# Shaping an antibody interface against TIM14

The target is a putative animal TIM14, a subunit of the mitochondrial inner membrane protein import machinery. Its site combines a hydrophobic helical surface, nearby charged residues and an adjoining loop. In this document, both structures and effects on binding are inferred by computation, not observed.

Target sequence: MKSFPTMDVNNKYYKGGFEPQMTKREACLILGISPSANKLKIKEAHKRIMLLNHPDKGGSPYLAAKINEAKDFIENNK

Starting antibody Fv: VH: EVQLQQSGPELVKPGASVKVSCKASGYTFNLDFVYWVKQNHGESLEWIAYINTLIGIAFYNQKFQGKATVTLDKSSSTAFMHLNSLTSEDSAVYYCARGFFSPEFWGQGTLVTVSA VL: QAVVTQESALTTSPGETVTLTCRSSTGAITEADDVNWVQEKPDHLFSGLIGVESNRFPGVPARFSGSLTGDKAVLTITGAQTEDEAIYFCALDDDDPIVFGGGTKLTVL

In silico complex, binder last:
Amino acid sequence: MKSFPTMDVNNKYYKGGFEPQMTKREACLILGISPSANKLKIKEAHKRIMLLNHPDKGGSPYLAAKINEAKDFIENNK
Amino acid sequence: EVQLQQSGPELVKPGASVKVSCKASGYTFNLDFVYWVKQNHGESLEWIAYINTLIGIAFYNQKFQGKATVTLDKSSSTAFMHLNSLTSEDSAVYYCARGFFSPEFWGQGTLVTVSA
Amino acid sequence: QAVVTQESALTTSPGETVTLTCRSSTGAITEADDVNWVQEKPDHLFSGLIGVESNRFPGVPARFSGSLTGDKAVLTITGAQTEDEAIYFCALDDDDPIVFGGGTKLTVL
Repeated sequence: MKSFPTMDVNNKYYKGGFEPQMTKREACLILGISPSANKLKIKEAHKRIMLLNHPDKGGSPYLAAKINEAKDFIENNK
Repeated sequence: EVQLQQSGPELVKPGASVKVSCKASGYTFNLDFVYWVKQNHGESLEWIAYINTLIGIAFYNQKFQGKATVTLDKSSSTAFMHLNSLTSEDSAVYYCARGFFSPEFWGQGTLVTVSA
Repeated sequence: QAVVTQESALTTSPGETVTLTCRSSTGAITEADDVNWVQEKPDHLFSGLIGVESNRFPGVPARFSGSLTGDKAVLTITGAQTEDEAIYFCALDDDDPIVFGGGTKLTVL
């Protein structure tokens, strides 16, 4: 399992749920898109989930990195 | 075996709130979405919201923004839907369902009756 | 706003092939609409049948198949059985609301 740099263990999104290496299924799950999503849906979903990952809503730079990784994965592996 | 057990029926007065629970078993709770669906009298279905069980972020049908709030408790593998400011139009059967972009496994439903 | 239309009722007989259709008011249904199919058996017993990309869920009999034909989505039951008597809903992901059809009540006599 690939680990990230140490984060606050009380982060409710981190608790061992992410795979050590991104898969298509995990990327789609993170972004909330189907595997058949077109480029426009990917862009809109990424924008929406990044807005919802605001620090006041329990978001974090760690989760932001995962969301961006998911988008890059989908765009590079379609 | 995947099972979704919902909380029991609710009979409430207009203006009240209810919280419907959906306890998952036989499945890892961070691998898909929990969907919430309203079945209206007359049997039509409306999607209310879903929550991403991996990251805990919810997405709402615009019609239900402000009406419904969905949350998770990962330690008990339970999803919740809170409905506020209830009216007679909220009387329905409410379902939770799990799946990856398609609700595969469904709970048994929770009847909510709003009566003066 | 999309309205998803299905036949209200169909009747078939055991062993026959029946097709249920799903149409969108906004235009042709494509793979990007994430069509899926749900079965409601008596006593509000819901289960998924066909997911995105027309994938049949584990445990769903092979007689059920989903496809896109012309402008519409189709659920085909090849060799219908009496236990297939149910209500069938299609659902589309039409740009973030998921929209359900009105459901088709299938009677198997």

Numbering is sequential along each chain. Initially, heavy CDR-H2 covers target Phe18, Leu29, Ile49 and Leu52, while CDR-H3 reaches from target Arg25 to the Gly32–Pro35 loop. Light-chain aspartates pair with target Lys41 and Arg48. Each round modifies the best design so far, called the reference.

## CDR-H2 and CDR-H3 against the helices

Q: What does heavy G56A/F59I do?

A: It is predicted to improve binding and becomes the reference. Heavy Phe59 lies against target Arg48, Ile49 and Leu52, whereas the smaller isoleucine keeps only Arg48. Heavy position 56 makes no lasting contact either way, so the contacts do not readily explain the gain.

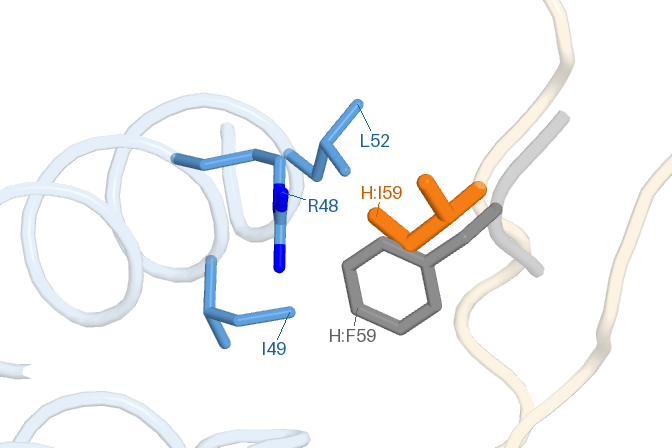
Heavy F59I beside target Arg48, Ile49 and Leu52, with the old side chain gray, the new orange and the target blue. Only one of the repeated predictions is pictured each time, with dashes for its possible hydrogen bonds; a bond that most other predictions lack is treated as absent in the text.

Q: How does heavy F100V/light D33E fare?

A: It underperforms in silico and is dropped. Heavy Phe100 rests on target Arg25, Cys28 and Leu29, but valine only grazes Arg25. Light position 33 stays peripheral. Lost ring packing is a plausible cause, though neither mutation is isolated.

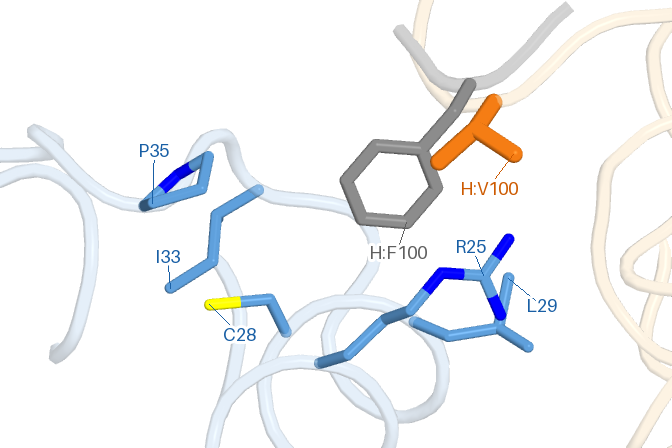
Heavy F100V near target Arg25, Cys28 and Leu29.

Q: What follows from heavy I55V?

A: The predicted effect is negative, so isoleucine stays. Both side chains reach target Phe18 and Leu63, but valine, one carbon smaller, probably fills this hydrophobic patch less completely.

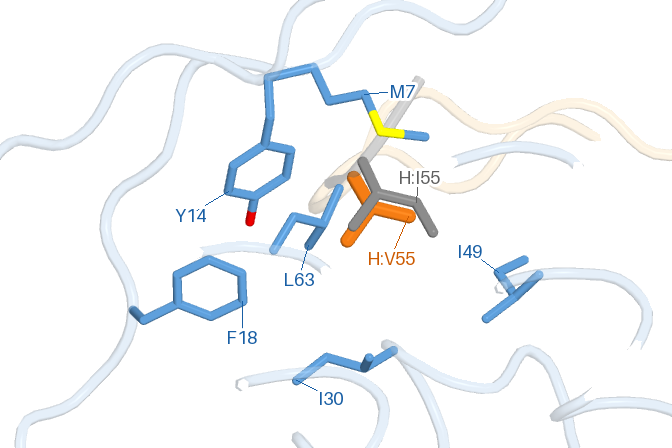
Heavy I55V among target Phe18, Ile30, Ile49 and Leu63.

## Around target Leu29 and the adjoining loop

Q: How does heavy D32G/F100Y compare?

A: It is inferior by the score and is discarded. Heavy Tyr100 keeps target Arg25 but loses Cys28 and Leu29. The pose shifts, and heavy Leu31 loses its backbone hydrogen bond to target Arg25. Heavy position 32 only brushes the target either way, although glycine may loosen CDR-H1.

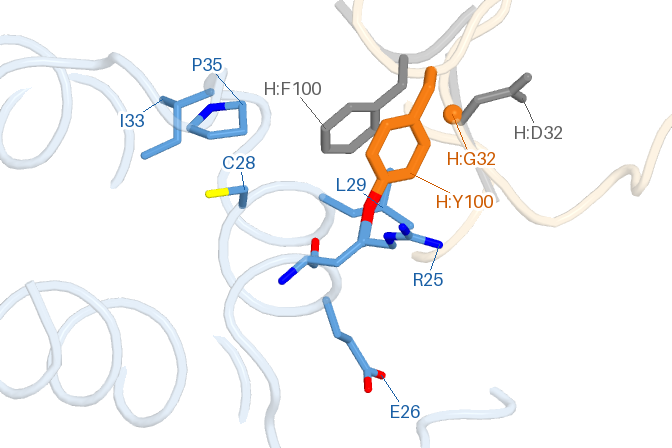
Heavy D32G/F100Y near target Arg25, Cys28 and Leu29.

Q: What happens when heavy F33Y/F101Y adds hydroxyl groups?

A: The pair is predicted to impair binding, and the reference stands. Heavy Tyr33 adds hydrogen bonds to the backbone of target Cys28, Leu29 and Gly32. Heavy Tyr101 trades target Gly32 for Cys28 and Pro35. The new bonds may not repay the cost of stripping water from the hydroxyls.

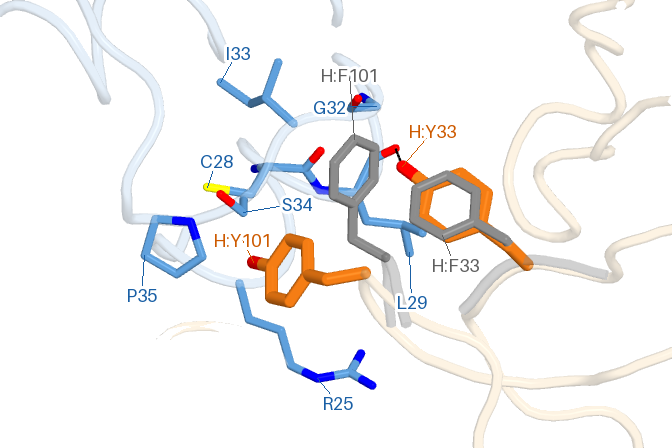
Heavy F33Y/F101Y beside target Cys28, Leu29 and Gly32–Pro35.

Q: What about heavy F101L alone?

A: It outperforms the reference in silico and replaces it. Leucine touches target Gly32, Ile33 and Ser34 just as phenylalanine does, and light Glu53 gains a hydrogen bond to target Ser36's backbone. A smaller, more flexible hydrophobe may let the loop settle better.

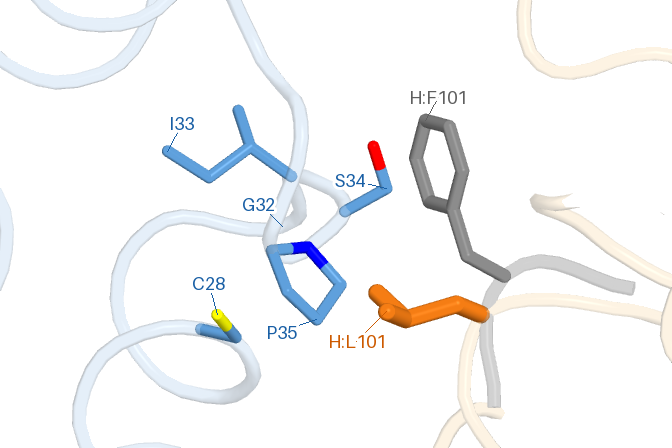
Heavy F101L against target Gly32, Ile33 and Ser34.

Q: What is the effect of heavy L31Y/A56I?

A: The pair is predicted to stabilize the complex and is kept. Where heavy Leu31 offers a backbone hydrogen bond to target Arg25, tyrosine lies across Arg25, Glu26 and Leu29 and hydrogen-bonds to Glu26. Heavy Ile56 makes no lasting contact, but its neighbor Ile55 gains target Ile30. Either mutation could contribute.

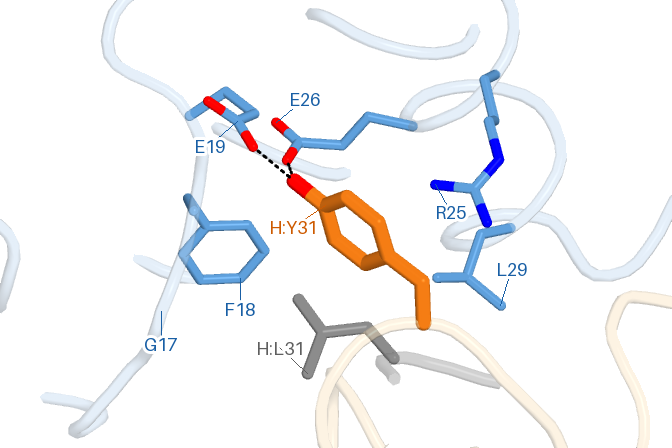
Heavy L31Y beside target Arg25, Glu26 and Leu29.

Q: Where does heavy F100Y/L101P lead?

A: The prediction is essentially unchanged, so the reference stays. Heavy Tyr100 leaves target Arg25 and hydrogen-bonds to the backbone of Leu29 and Ile33. Heavy Pro101 retains only target Ser34, and heavy Tyr31 loses target Arg25 and Glu26. Gains and losses may cancel.

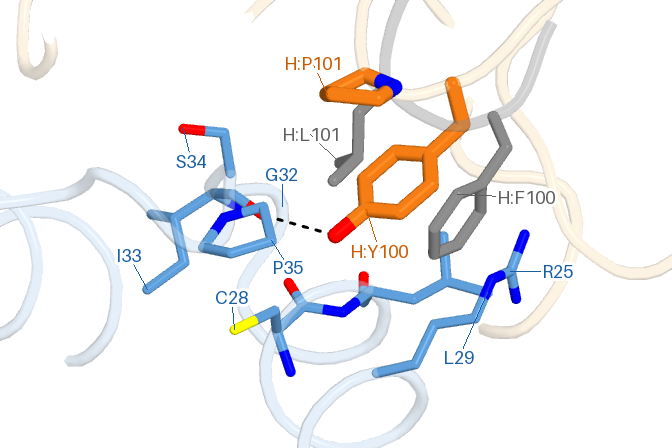
Heavy F100Y/L101P near target Leu29, Ile33 and Ser34.

Q: How does heavy Y31L/light E53I perform?

A: It is predicted to destabilize the complex and is dropped. Heavy Leu31 returns to its backbone bond with target Arg25, while light Ile53 gives up glutamate's contacts with target Pro35 and Ser36. The pose shifts, and light Asp34 loses its salt bridge to target Lys41. The cause could lie in either chain.

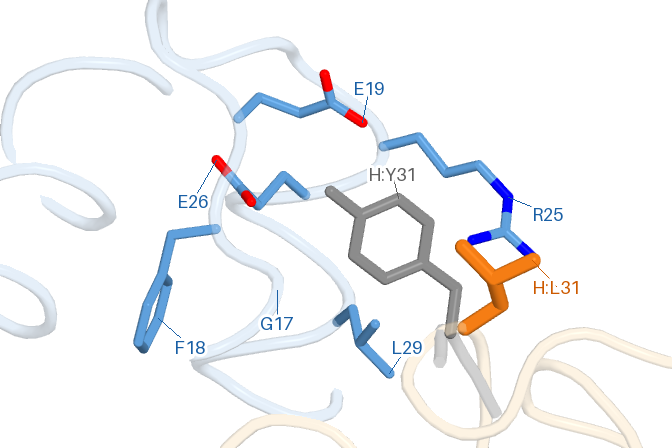
Heavy Y31L beside target Arg25, Glu26 and Leu29.

## Across the heavy and light contact surfaces

Q: What comes of heavy I57Q/F100N?

A: It is far inferior by the score and is discarded. Heavy Gln57 keeps target Leu52 but loses Ile49, and heavy Asn100 merely skims target Arg25 and Leu29. Polar amides probably replace hydrophobic packing poorly here.

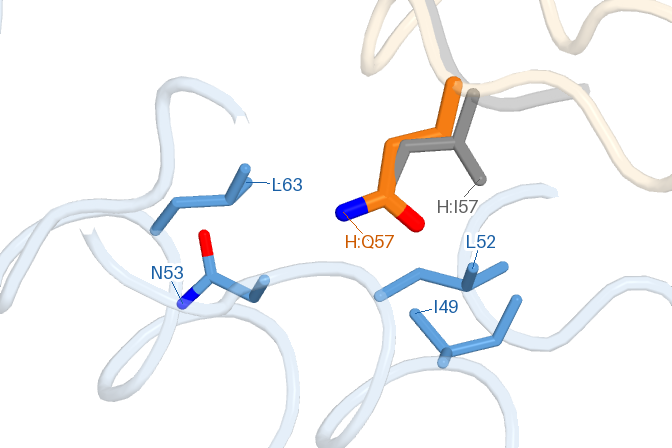
Heavy I57Q near target Ile49 and Leu52.

Q: What does heavy F100Y/light D34I do?

A: The predicted effect is positive, and both mutations carry forward. Heavy Tyr100 preserves packing against target Arg25 and Leu29 and adds a hydrogen bond to Arg25's backbone. Light Ile34 exchanges polar bonds to target Ser34 and Lys41 for packing against Ile33 and Ser34. Since heavy F100Y also appears in unfavorable and neutral pairs, its partner seems to matter.

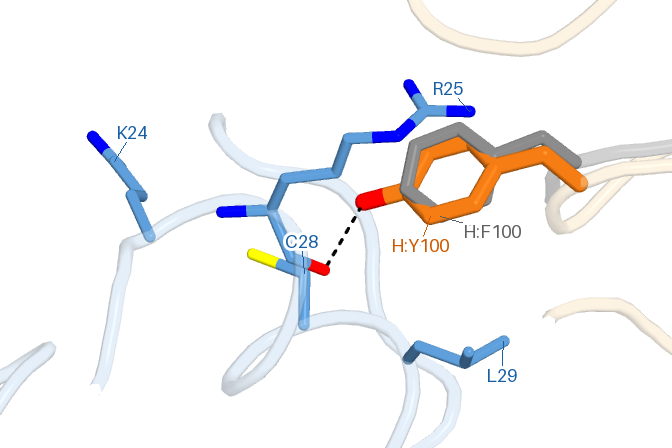
Heavy F100Y beside target Arg25 and Leu29.

Q: How does heavy F33I/L54E fare?

A: It underperforms severely in silico and is dropped. Heavy Phe33 and Leu54 both cover target Leu29 in the reference. The variant adopts a different pose, with heavy Glu54 on target Pro61 and heavy Ile33 grazing target Asn68. Removing a ring and adding charge plausibly disrupts the hydrophobic center.

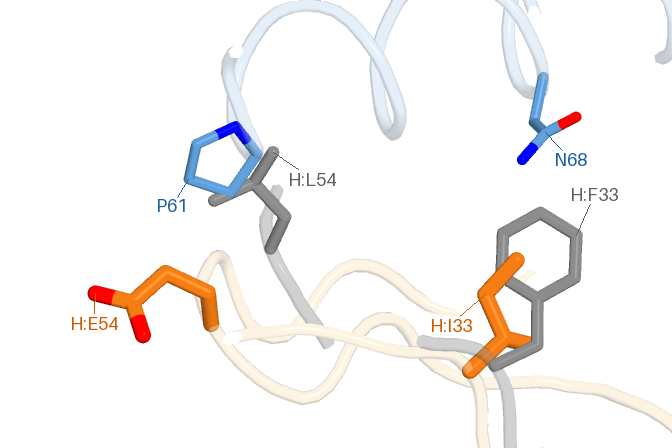
Heavy F33I/L54E near target Pro61 and Asn68, with the old binder overlaid on the new pose.

Q: What follows from heavy Y100R/light I34L?

A: The pair is predicted to impair binding greatly, so the reference holds. Heavy Arg100 still touches target Leu29, but loses tyrosine's hydrogen bond and brings positive charge close to target Arg25, suggesting repulsion. Light Leu34 also loses target Ile33.

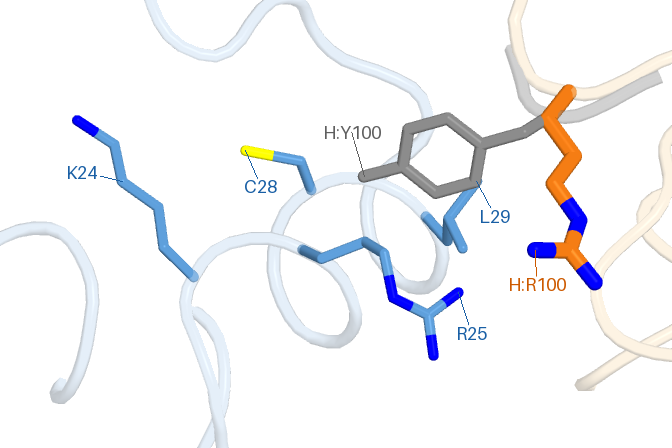
Heavy Y100R near target Lys24, Arg25 and Leu29.

## CDR-L2 and CDR-H1

Q: What is the effect of light E53T?

A: It ties with the reference in silico and is not adopted. Threonine forfeits glutamate's packing on target Pro35 and hydrogen bond to Ser36, suggesting that these contacts are dispensable here.

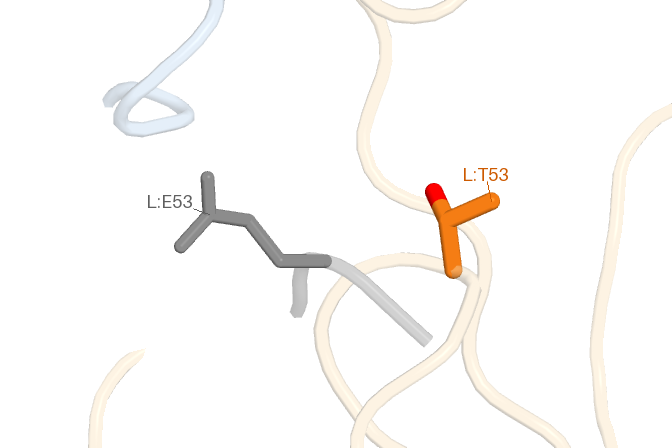
Light E53T, with the old binder overlaid on the new pose.

Q: How does heavy Y31T compare?

A: The predicted effect is about neutral, and tyrosine stays. Threonine replaces the ring's packing and bond to target Glu26 with a backbone hydrogen bond to target Arg25. Tyrosine's broader contacts therefore appear optional, a caution against crediting it alone for the earlier gain.

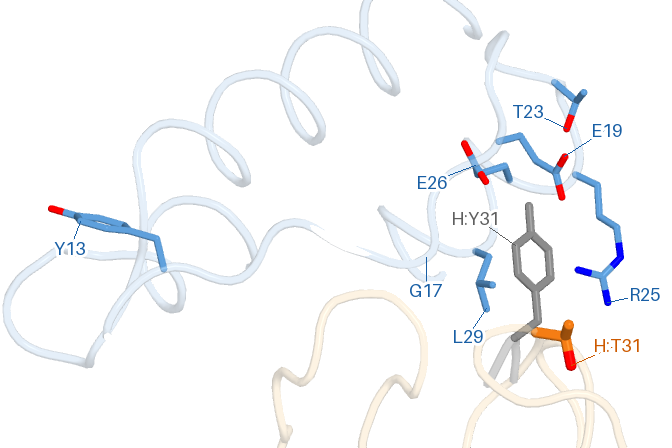
Heavy Y31T beside target Arg25, Glu26 and Leu29.

## The whole interface

The best design emerges from the heavy F100Y/light D34I round and carries heavy L31Y/G56I/F59I/F100Y/F101L with light D34I. It far outperforms the start in silico, and its interface is modelled with confidence.

Final sequence: VH: EVQLQQSGPELVKPGASVKVSCKASGYTFNYDFVYWVKQNHGESLEWIAYINTLIIIAIYNQKFQGKATVTLDKSSSTAFMHLNSLTSEDSAVYYCARGYLSPEFWGQGTLVTVSA VL: QAVVTQESALTTSPGETVTLTCRSSTGAITEADIVNWVQEKPDHLFSGLIGVESNRFPGVPARFSGSLTGDKAVLTITGAQTEDEAIYFCALDDDDPIVFGGGTKLTVL

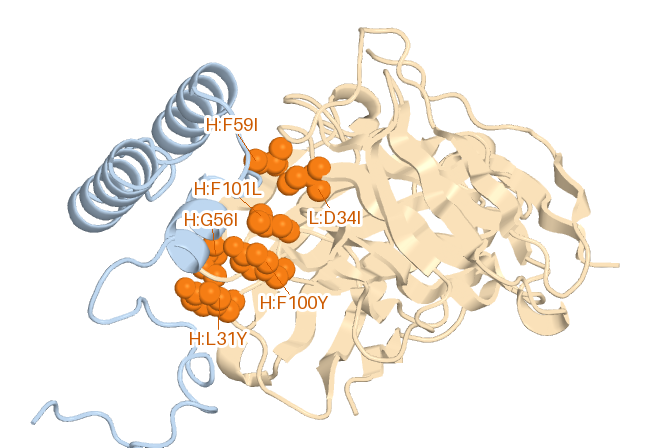
The final complex, with the target pale blue, the binder pale orange and side chains differing from the start as orange spheres.

The predictions favor hydrophobic cover over target Phe18, Leu29, Ile30, Leu52 and Leu63, supplied by heavy Phe33, Leu54, Ile55 and Ile57. They favor an aromatic ring at heavy position 100 beside target Arg25, and leucine over phenylalanine at heavy 101. In the best model, light Ile34 meets the target loop, while light Asp33 and Asp94 pair with target Lys41. Heavy 31 and light 53 each tolerate threonine.

The predictions disfavor shortening heavy Ile55. On the less certain evidence of paired mutations, they also argue against charged or polar replacements at heavy 54 and 57, and small or positively charged side chains at heavy 100.